# Side-chain changes in a minibinder against a bacterial acyl-CoA thioesterase

This site on a bacterial acyl-CoA thioesterase posed a mixed chemical problem. An exposed β-strand offered backbone hydrogen bonds, but its side chains ranged from hydrophobic to charged, and a helix and loops flanked it. A binder had to fit against all of these without burying polar groups unpaired.

Target sequence: MRFRHPVEVRFRDLDPMGHAHHTLPLIYFEEARAAYWREVAGRSGLEDIDYVIGEVQVRYHGRIRWPARLEVRVRVSHIGHKSIVTEYELRSAEGELLASGRIVQVMYDYRAGRSIPVPHELAERIRAFEGATGPGDPPIGAGGAS

Starting minibinder, 65 residues: SVEEFELDAKGLTYTEILREVSAEAEEAFEEVGGDLSVTIHFFPNPDAKTPREAYGRVRVIIETD

Predicted structure:
């Protein structure tokens, strides 16, 4: 995962027992996704990125403690006709996997009230960033008989 | 083990839905400790004009080792 987003656990992120809220990894994933779209995809505002969430998967591997500096690693693993699949890892400074996630976004036009295809230039920027380990293009000749 | 339920998320944003899922599954989160996974399937409203109209129902699947 080439894209890495630093996160610092805040005292306010803890419940009264001193434990991180269960939503905390998903909040960090959202922050990292916003950074990914800004830096990789050239999308800087909410109105530049219209989508709905189709699916969320989260696995909890270890506890989040305070104080801590963590890192979210982000990779787009699939670009479909209308969807983008993004994978996440929340890691400690020592490299311990604390949480992992997979989120499906469906491109959406709220003005029209419908899903839309992934814009071609967006897909090209993401593929260029991710390189060989990223979402694939259809094979050359995919539009042929095969 | 596997637990599955639906949540009425009408009028909620994505982040608000995440908080509701955590609240509904709090007992499962506390019992498992570390080998927990959560899957949320969203069913977008076909005519939604705002993010708060985008969702109405979600299906939650909680899996423990």
């Amino acid at each position: 995962m080439r894209f890495r987003h630093p996160v610092e656990v805040r005292f306010r992120d803890l419940d009264p027992m001193g434990h991180a809220h269960h939503t905390l990894p998903l909040i960090y994933f959202e922050e990292a996704r916003a950074a990914y779209w800004r830096e990789v995809a050239g999308r800087s505002g909410l109105e530049d990125i219209d989508y709905v969430i189709g699916e969320v998967q989260v696995r909890y591997h270890g506890r989040i403690r305070w104080p801590a500096r963590l890192e979210v690693r982000v990779r787009v693993s699939h670009i479909g006709h209308k969807s983008i699949v993004t994978e996440y890892e929340l890691r400690s400074a020592e490299g311990e996997l604390l949480a992992s996630g997979r989120i499906v976004q469906v491109m959406y036009d709220y003005r029209a009230g419908r899903s839309i295809p992934v814009p071609h230039e967006l897909a090209e920027r993401i593929r260029a960033f991710e390189g060989a380990t990223g979402p694939g293009d259809p094979p050359i000749g995919a539009g042929g008989a095969s | 083990s596997v637990e599955e339920f639906e949540l009425d998320a009408k009028g909620l944003t994505y982040t608000e839905i995440l908080r509701e899922v955590s609240a509904e599954a709090e007992e499962a989160f506390e019992e498992v400790g570390g080998d927990l996974s959560v899957t949320i399937h969203f069913f977008p409203n076909p005519d939604a004009k705002t993010p708060r109209e985008a969702y109405g129902r979600v299906r939650v699947i909680i899996e423990t080792d």

All structures and outcomes here were computed rather than measured, and real binding may differ.

Initially, the binder's second strand paired its Leu36, Val38, Ile40 and Phe42 with the backbone of target Tyr60, Val58, Val56 and Gly54, respectively. Its first helix and a loop supplied further contacts. Each mutant was made from the parent sequence, meaning the best design so far, and every change was in the binder.

## Glutamate in place of Val38

With glutamate in place of Val38, the predicted association with the target seemed to hold. This strand position kept its backbone pairing with target Val58, and the new carboxylate hydrogen-bonded to target Tyr60. The cost of taking water away from a charge may have offset that bond. The parent sequence stayed as it was.

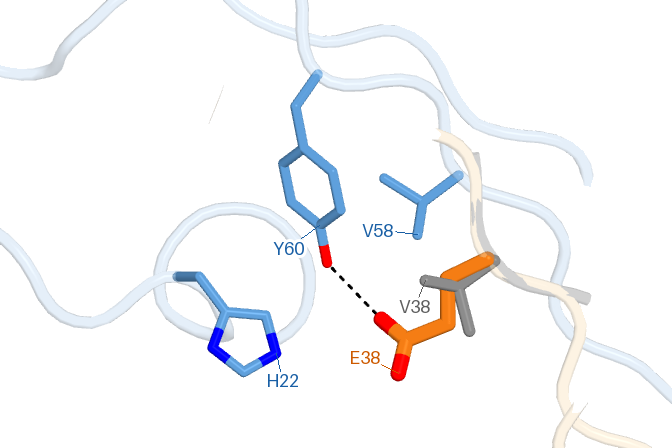
Glutamate (orange) in place of binder Val38 (gray), with target His22, Val58 and Tyr60 in blue. In every panel, a dashed line is a polar contact in that particular model; the discussion ignores those that don't recur across predictions.

## Glutamate in place of Arg19

Glutamate in place of Arg19 was predicted to preserve the parent sequence's affinity. Either residue only grazed target Thr23 from the first helix, so reversing the charge probably had little to disturb. Binder Ser22 gained contact with Thr23, but the change was not kept.

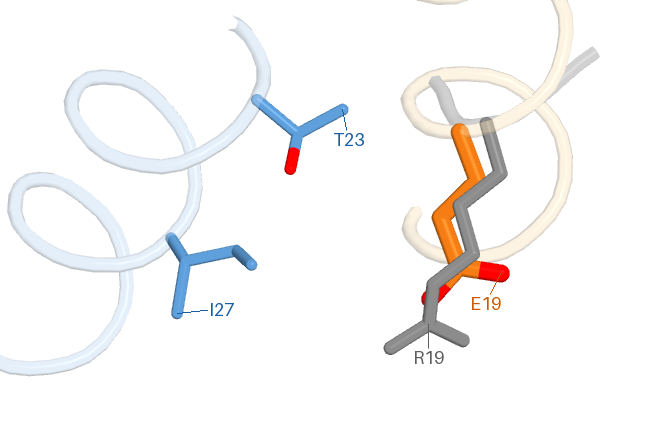
Glutamate in place of binder Arg19, near target Thr23 and Ile27.

## Glutamate in place of Pro44

Modelling glutamate in place of Pro44 suggested unchanged binding. The loop proline had rested on target Val52, whereas glutamate merely brushed target Tyr108, and binder Lys49 gained contact with target Ala112. The proline's packing appeared dispensable, and the parent sequence was retained.

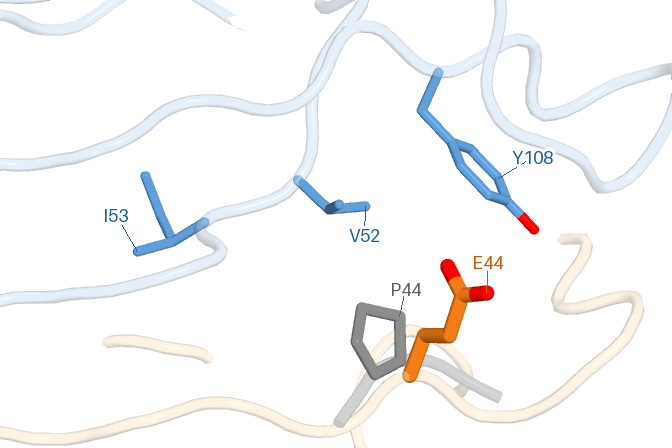
Glutamate in place of binder Pro44, with target Val52, Ile53 and Tyr108.

## Isoleucine in place of Leu36 and valine in place of Thr39

With isoleucine in place of Leu36 and valine in place of Thr39, the modelled association seemed steady. Isoleucine reproduced leucine's backbone pairing and packing with target Tyr60. Valine lay against target Glu55, as threonine had, and also reached Gln57. Both β-branched residues suit a strand, but neither was carried forward from this mutant.

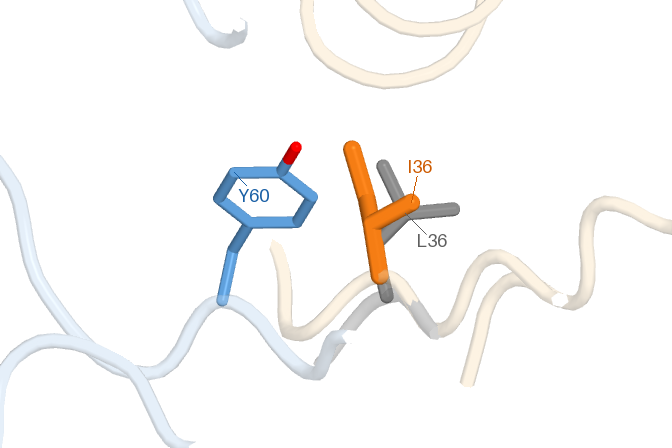
Isoleucine in place of binder Leu36, beside target Tyr60.

## Arginine in place of Phe42 and valine in place of Ala48

Arginine in place of Phe42 with valine in place of Ala48 was predicted to reduce affinity relative to the parent sequence. The strand phenylalanine had covered target Ile53 through Val56. Arginine kept the backbone bond to Gly54 but shifted toward Val52, leaving Glu55 and Val56. In the loop, valine added packing against target Tyr108 and Tyr110. Putting a charge on a largely hydrophobic patch was a plausible cause, although neither change was tested alone. Both were dropped.

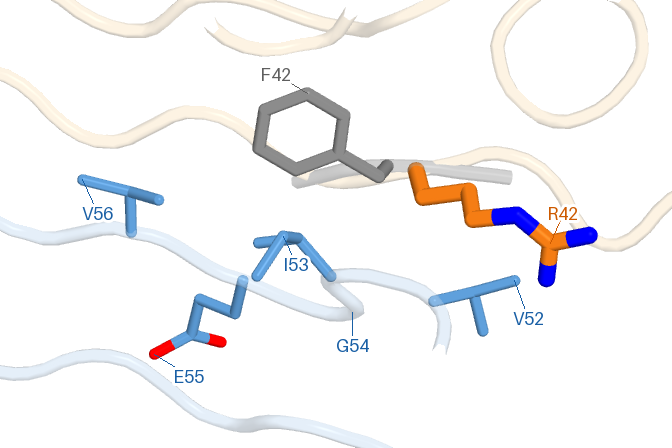
Arginine in place of binder Phe42, with target Val52 through Val56.

## Valine in place of Leu18 and leucine in place of Tyr55

Modelling valine in place of Leu18 with leucine in place of Tyr55 suggested poorer binding. The helix valine still met target Leu26 and added Ile27. The loop tyrosine had lain against target Val52 and Ile53 and hydrogen-bonded to the Ile53 backbone, whereas leucine made no lasting contact. That loss may have mattered more, but the pair could not establish it. Neither change was kept.

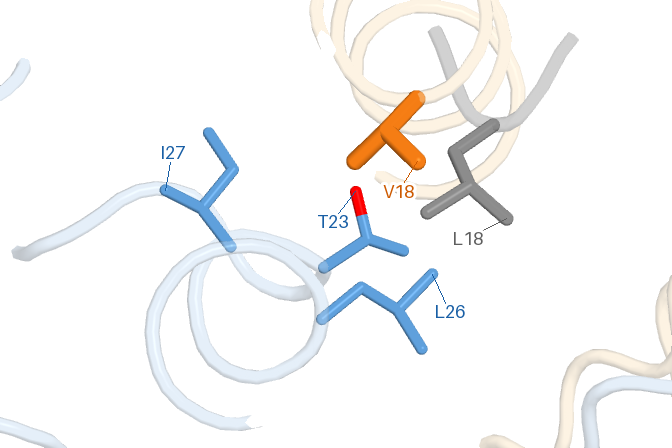
Valine in place of binder Leu18, with target Thr23, Leu26 and Ile27.

## Tryptophan in place of Phe42

With tryptophan in place of Phe42, the predicted association seemed to deteriorate sharply. Tryptophan retained the backbone bond to target Gly54 and the packing with Ile53, Gly54 and Val56, but lost Glu55, while binder Pro44 left target Val52. These modest differences did not explain so large a drop, though the bulkier ring may have fitted poorly. The mutant was discarded.

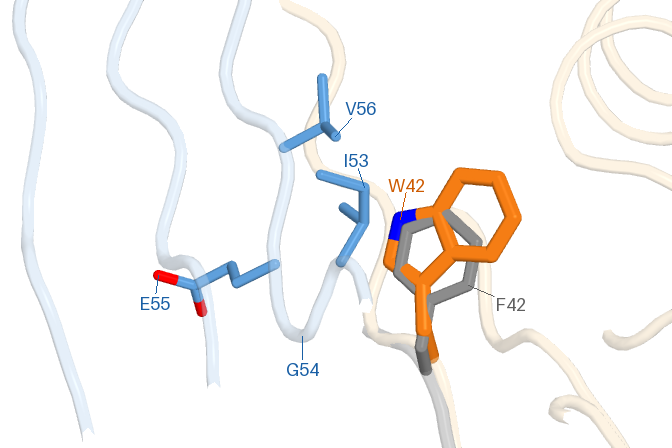
Tryptophan in place of binder Phe42, with target Ile53 through Val56.

## Phenylalanine in place of Tyr55

Phenylalanine in place of Tyr55 was predicted to lower affinity compared with the parent sequence. Without the hydroxyl, the ring still touched target Ile53 but lost the hydrogen bond to its backbone, and neither it nor binder Pro44 met target Val52. The hydroxyl probably anchored this loop, consistent with the earlier leucine mutant, which also lacked it. Tyrosine was retained.

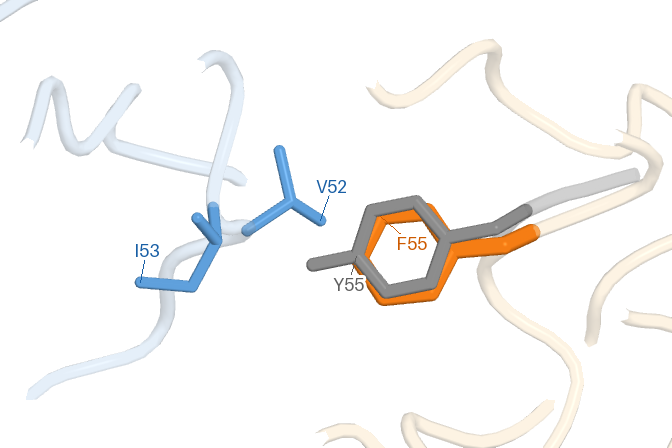
Phenylalanine in place of binder Tyr55, beside target Val52 and Ile53.

## Arginine in place of Thr15

Modelling arginine in place of Thr15 suggested better binding. From the first helix, the short threonine had scarcely reached target Glu30. Arginine lay against that residue and formed salt bridges with it and Glu31, so length and positive charge together probably suited this acidic patch. This mutant became the parent sequence.

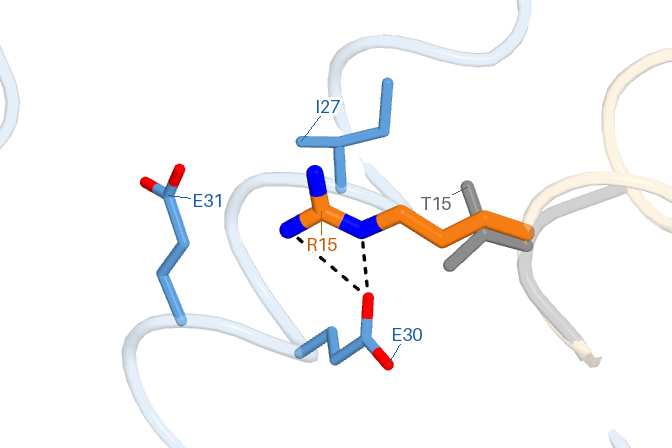
Arginine in place of binder Thr15, with target Ile27, Glu30 and Glu31.

## Proline in place of Asp35 and isoleucine in place of Leu36

With proline in place of Asp35 and isoleucine in place of Leu36, the computed association seemed to improve. The loop aspartate had only skimmed target Tyr60 and His61, whereas proline settled against His61. Isoleucine maintained the strand contacts with Tyr60. Elsewhere, binder Ser22 gained a hydrogen bond to the backbone of target Thr23, and binder Ser37 lost packing with target Arg59.

Proline may have stiffened the entry to the strand. Isoleucine had earlier been part of a neutral pair, but proline was never tested alone, so the gain belonged to the combination. Both joined Arg15 in the parent sequence.

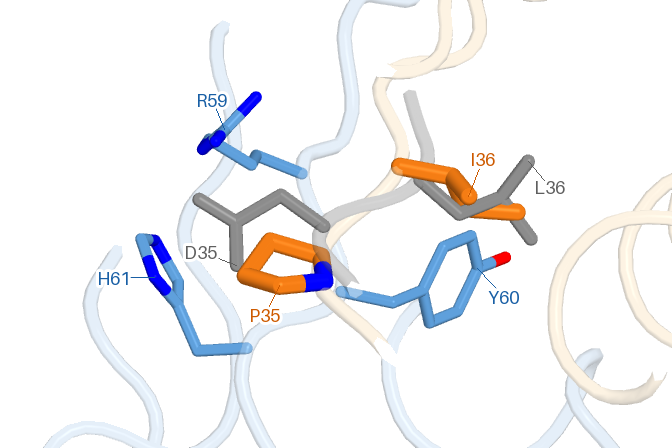
Proline and isoleucine in place of binder Asp35 and Leu36, with target Arg59, Tyr60 and His61.

## Asparagine in place of His41

Asparagine in place of His41 was predicted to preserve the affinity of the updated parent sequence. The smaller amide kept this strand position's hydrogen bond to target Glu55 but lost the ring's packing there, suggesting that the packing added little. Histidine stayed.

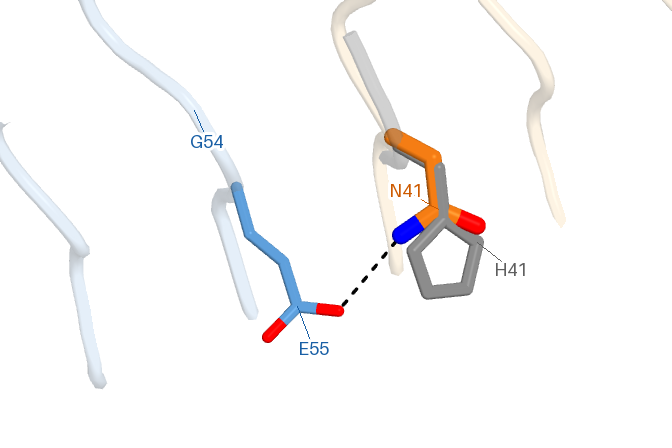
Asparagine in place of binder His41, beside target Gly54 and Glu55.

## Valine in place of Thr39

Modelling valine in place of Thr39, now alone, suggested unaltered binding. These similarly shaped residues both rested against target Glu55 and Gln57, so the threonine hydroxyl appeared unnecessary. The change was not adopted.

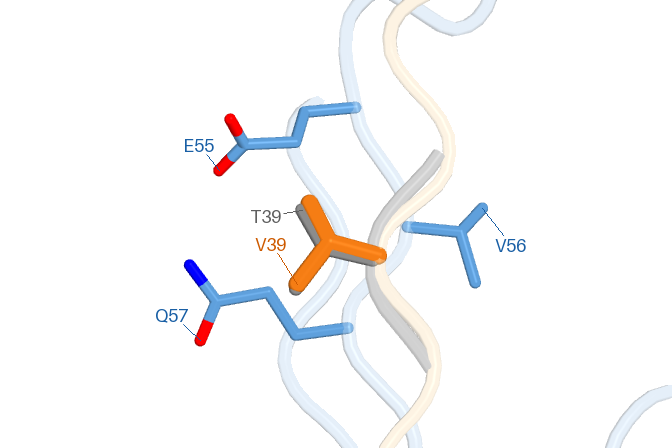
Valine in place of binder Thr39, with target Glu55, Val56 and Gln57.

## Arginine in place of Lys49

With arginine in place of Lys49, the predicted association seemed to hold. Lysine had touched target Gly113, and arginine added contact with Ala112 and a hydrogen bond to the Arg111 backbone. Such contacts between loops may have gained little in competition with water. Lysine was retained.

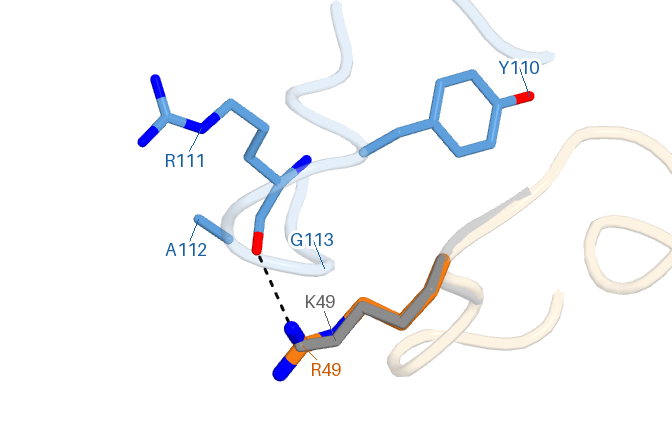
Arginine in place of binder Lys49, with target Tyr110 through Gly113.

## Tryptophan in place of Tyr14

Tryptophan in place of Tyr14 was predicted to reduce affinity relative to the parent sequence. The helix tyrosine had sat against target Ile53 and Val56, while tryptophan met Ile53 and Glu30. Binder Ser22 also lost its contact with target His22 and its hydrogen bond to Thr23, and binder Phe42 left target Glu55. The larger ring may have nudged the helix out of position. The change was rejected.

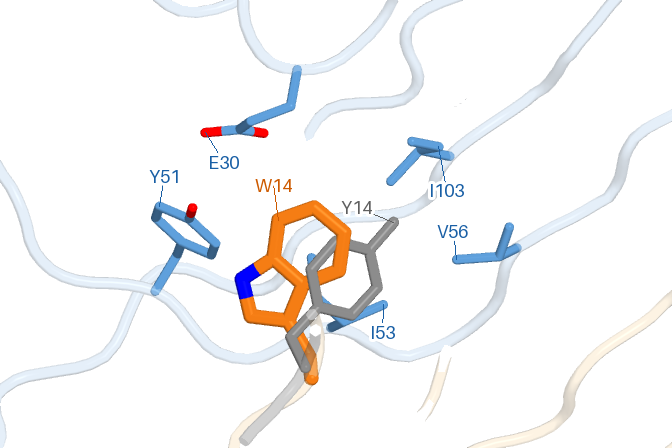
Tryptophan in place of binder Tyr14, with target Glu30, Tyr51, Ile53, Val56 and Ile103.

## Phenylalanine in place of Ser37 and asparagine in place of Asp47

Modelling phenylalanine in place of Ser37 with asparagine in place of Asp47 suggested weaker binding. On the strand, serine's hydrogen bond to target Arg59 gave way to packing along Gln57, Val58 and Arg59. Loop position 47 remained at the fringe of target Tyr108 and Gly113. Trading a polar bond for bulk may have hurt, but its effect could not be separated from the loss of the aspartate's charge. Neither change was kept.

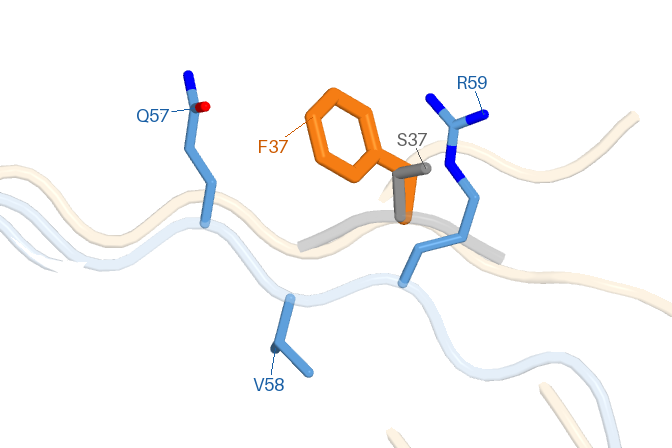
Phenylalanine in place of binder Ser37, with target Gln57, Val58 and Arg59.

## Glutamine in place of Pro44

With glutamine in place of Pro44, the computed association seemed unchanged. Glutamine leaned on target Val52 as proline had. Together with the glutamate mutant, this suggested that the loop did not need a rigid ring here. The parent sequence stood.

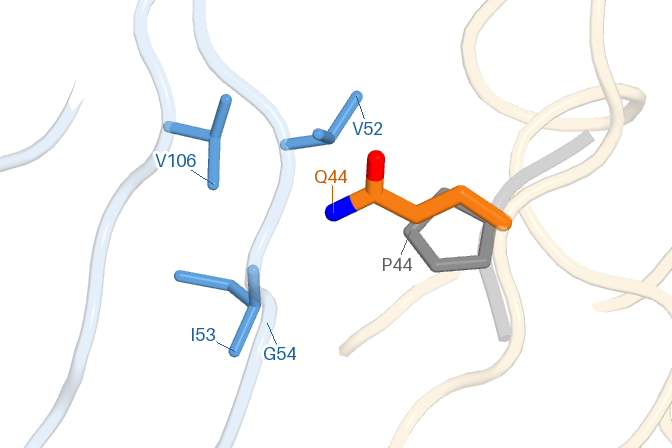
Glutamine in place of binder Pro44, with target Val52, Ile53, Gly54 and Val106.

## Alanine in place of Leu18

Alanine in place of Leu18 was expected to preserve affinity. Leucine's packing with target Leu26 dwindled to glancing contact with Thr23 and Leu26, and binder Ser22 lost its hydrogen bond to Thr23. A large side chain seemed unnecessary here, which supported the loss of binder Tyr55 as the likelier problem in the earlier double mutant. Leucine stayed.

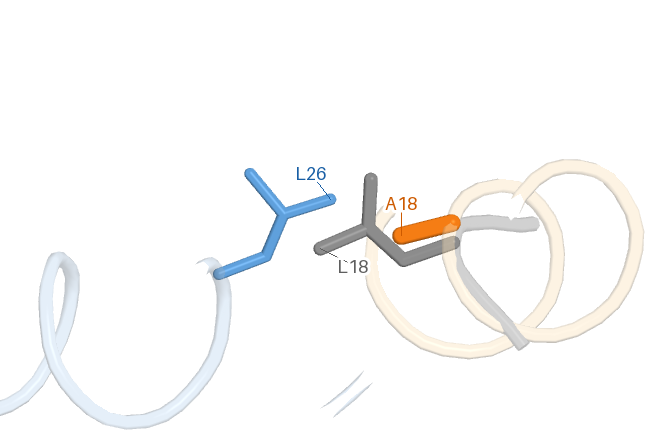
Alanine in place of binder Leu18, near target Leu26.

## Asparagine in place of His41 and glutamine in place of Pro44

Modelling asparagine in place of His41 with glutamine in place of Pro44 suggested binding similar to that of the parent sequence. Asparagine again kept the hydrogen bond to target Glu55 without the packing. Glutamine still met target Val52 and now also bonded to the Ile53 backbone. The individually neutral changes remained neutral together and were not adopted.

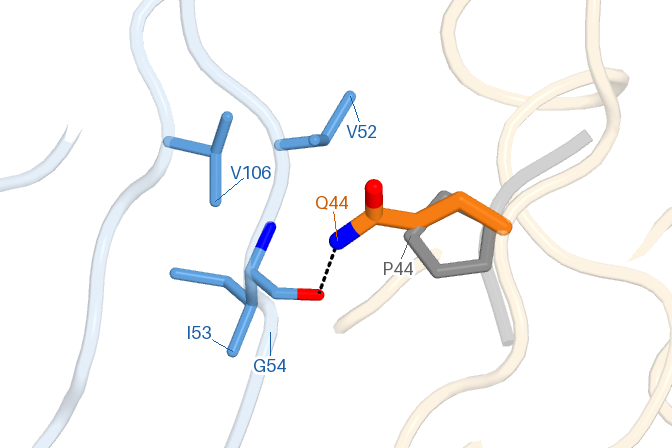
Glutamine in place of binder Pro44, near target Val52, Ile53, Gly54 and Val106.

## The resulting design

The best design overall carried arginine in place of Thr15, proline in place of Asp35 and isoleucine in place of Leu36. It was predicted to bind better than the starting design, and its interface was modelled with confidence.

Final sequence: SVEEFELDAKGLTYREILREVSAEAEEAFEEVGGPISVTIHFFPNPDAKTPREAYGRVRVIIETD

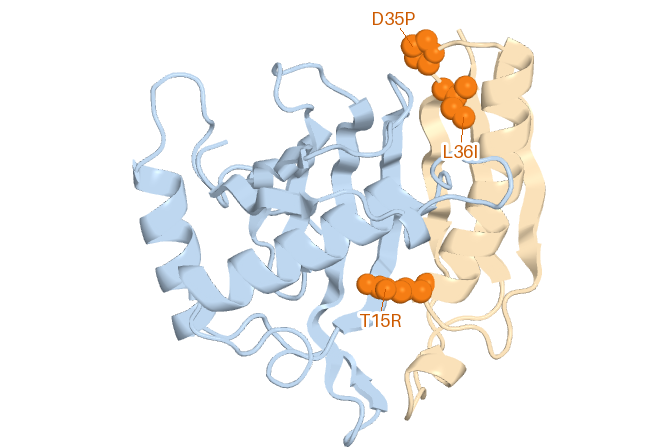
The whole final complex, with the target in pale blue, the binder in pale orange and side chains that differ from the start as orange spheres.

## What the target wanted from a binder

The predictions favored a binder strand paired along target Gly54 to Tyr60, with closely fitted aromatic residues around target Ile53 and Val56. These were binder Tyr14, Phe42 and Tyr55, the last with its hydroxyl bonded to the target backbone. They also favored a long, positive side chain at binder position 15, facing target Glu30, and the pair Pro35 and Ile36 against target His61 and Tyr60.

Binder positions 18, 19, 38, 39, 41, 44 and 49 tolerated the single changes tried, and extra hydrogen bonds there brought no predicted gain. The predictions argued against tryptophan at binder position 14 and especially 42, and against removing the Tyr55 hydroxyl. Less certainly, since each came with another change, they also disfavored arginine at position 42 and a bulky ring at position 37, where a small polar residue bonded to target Arg59.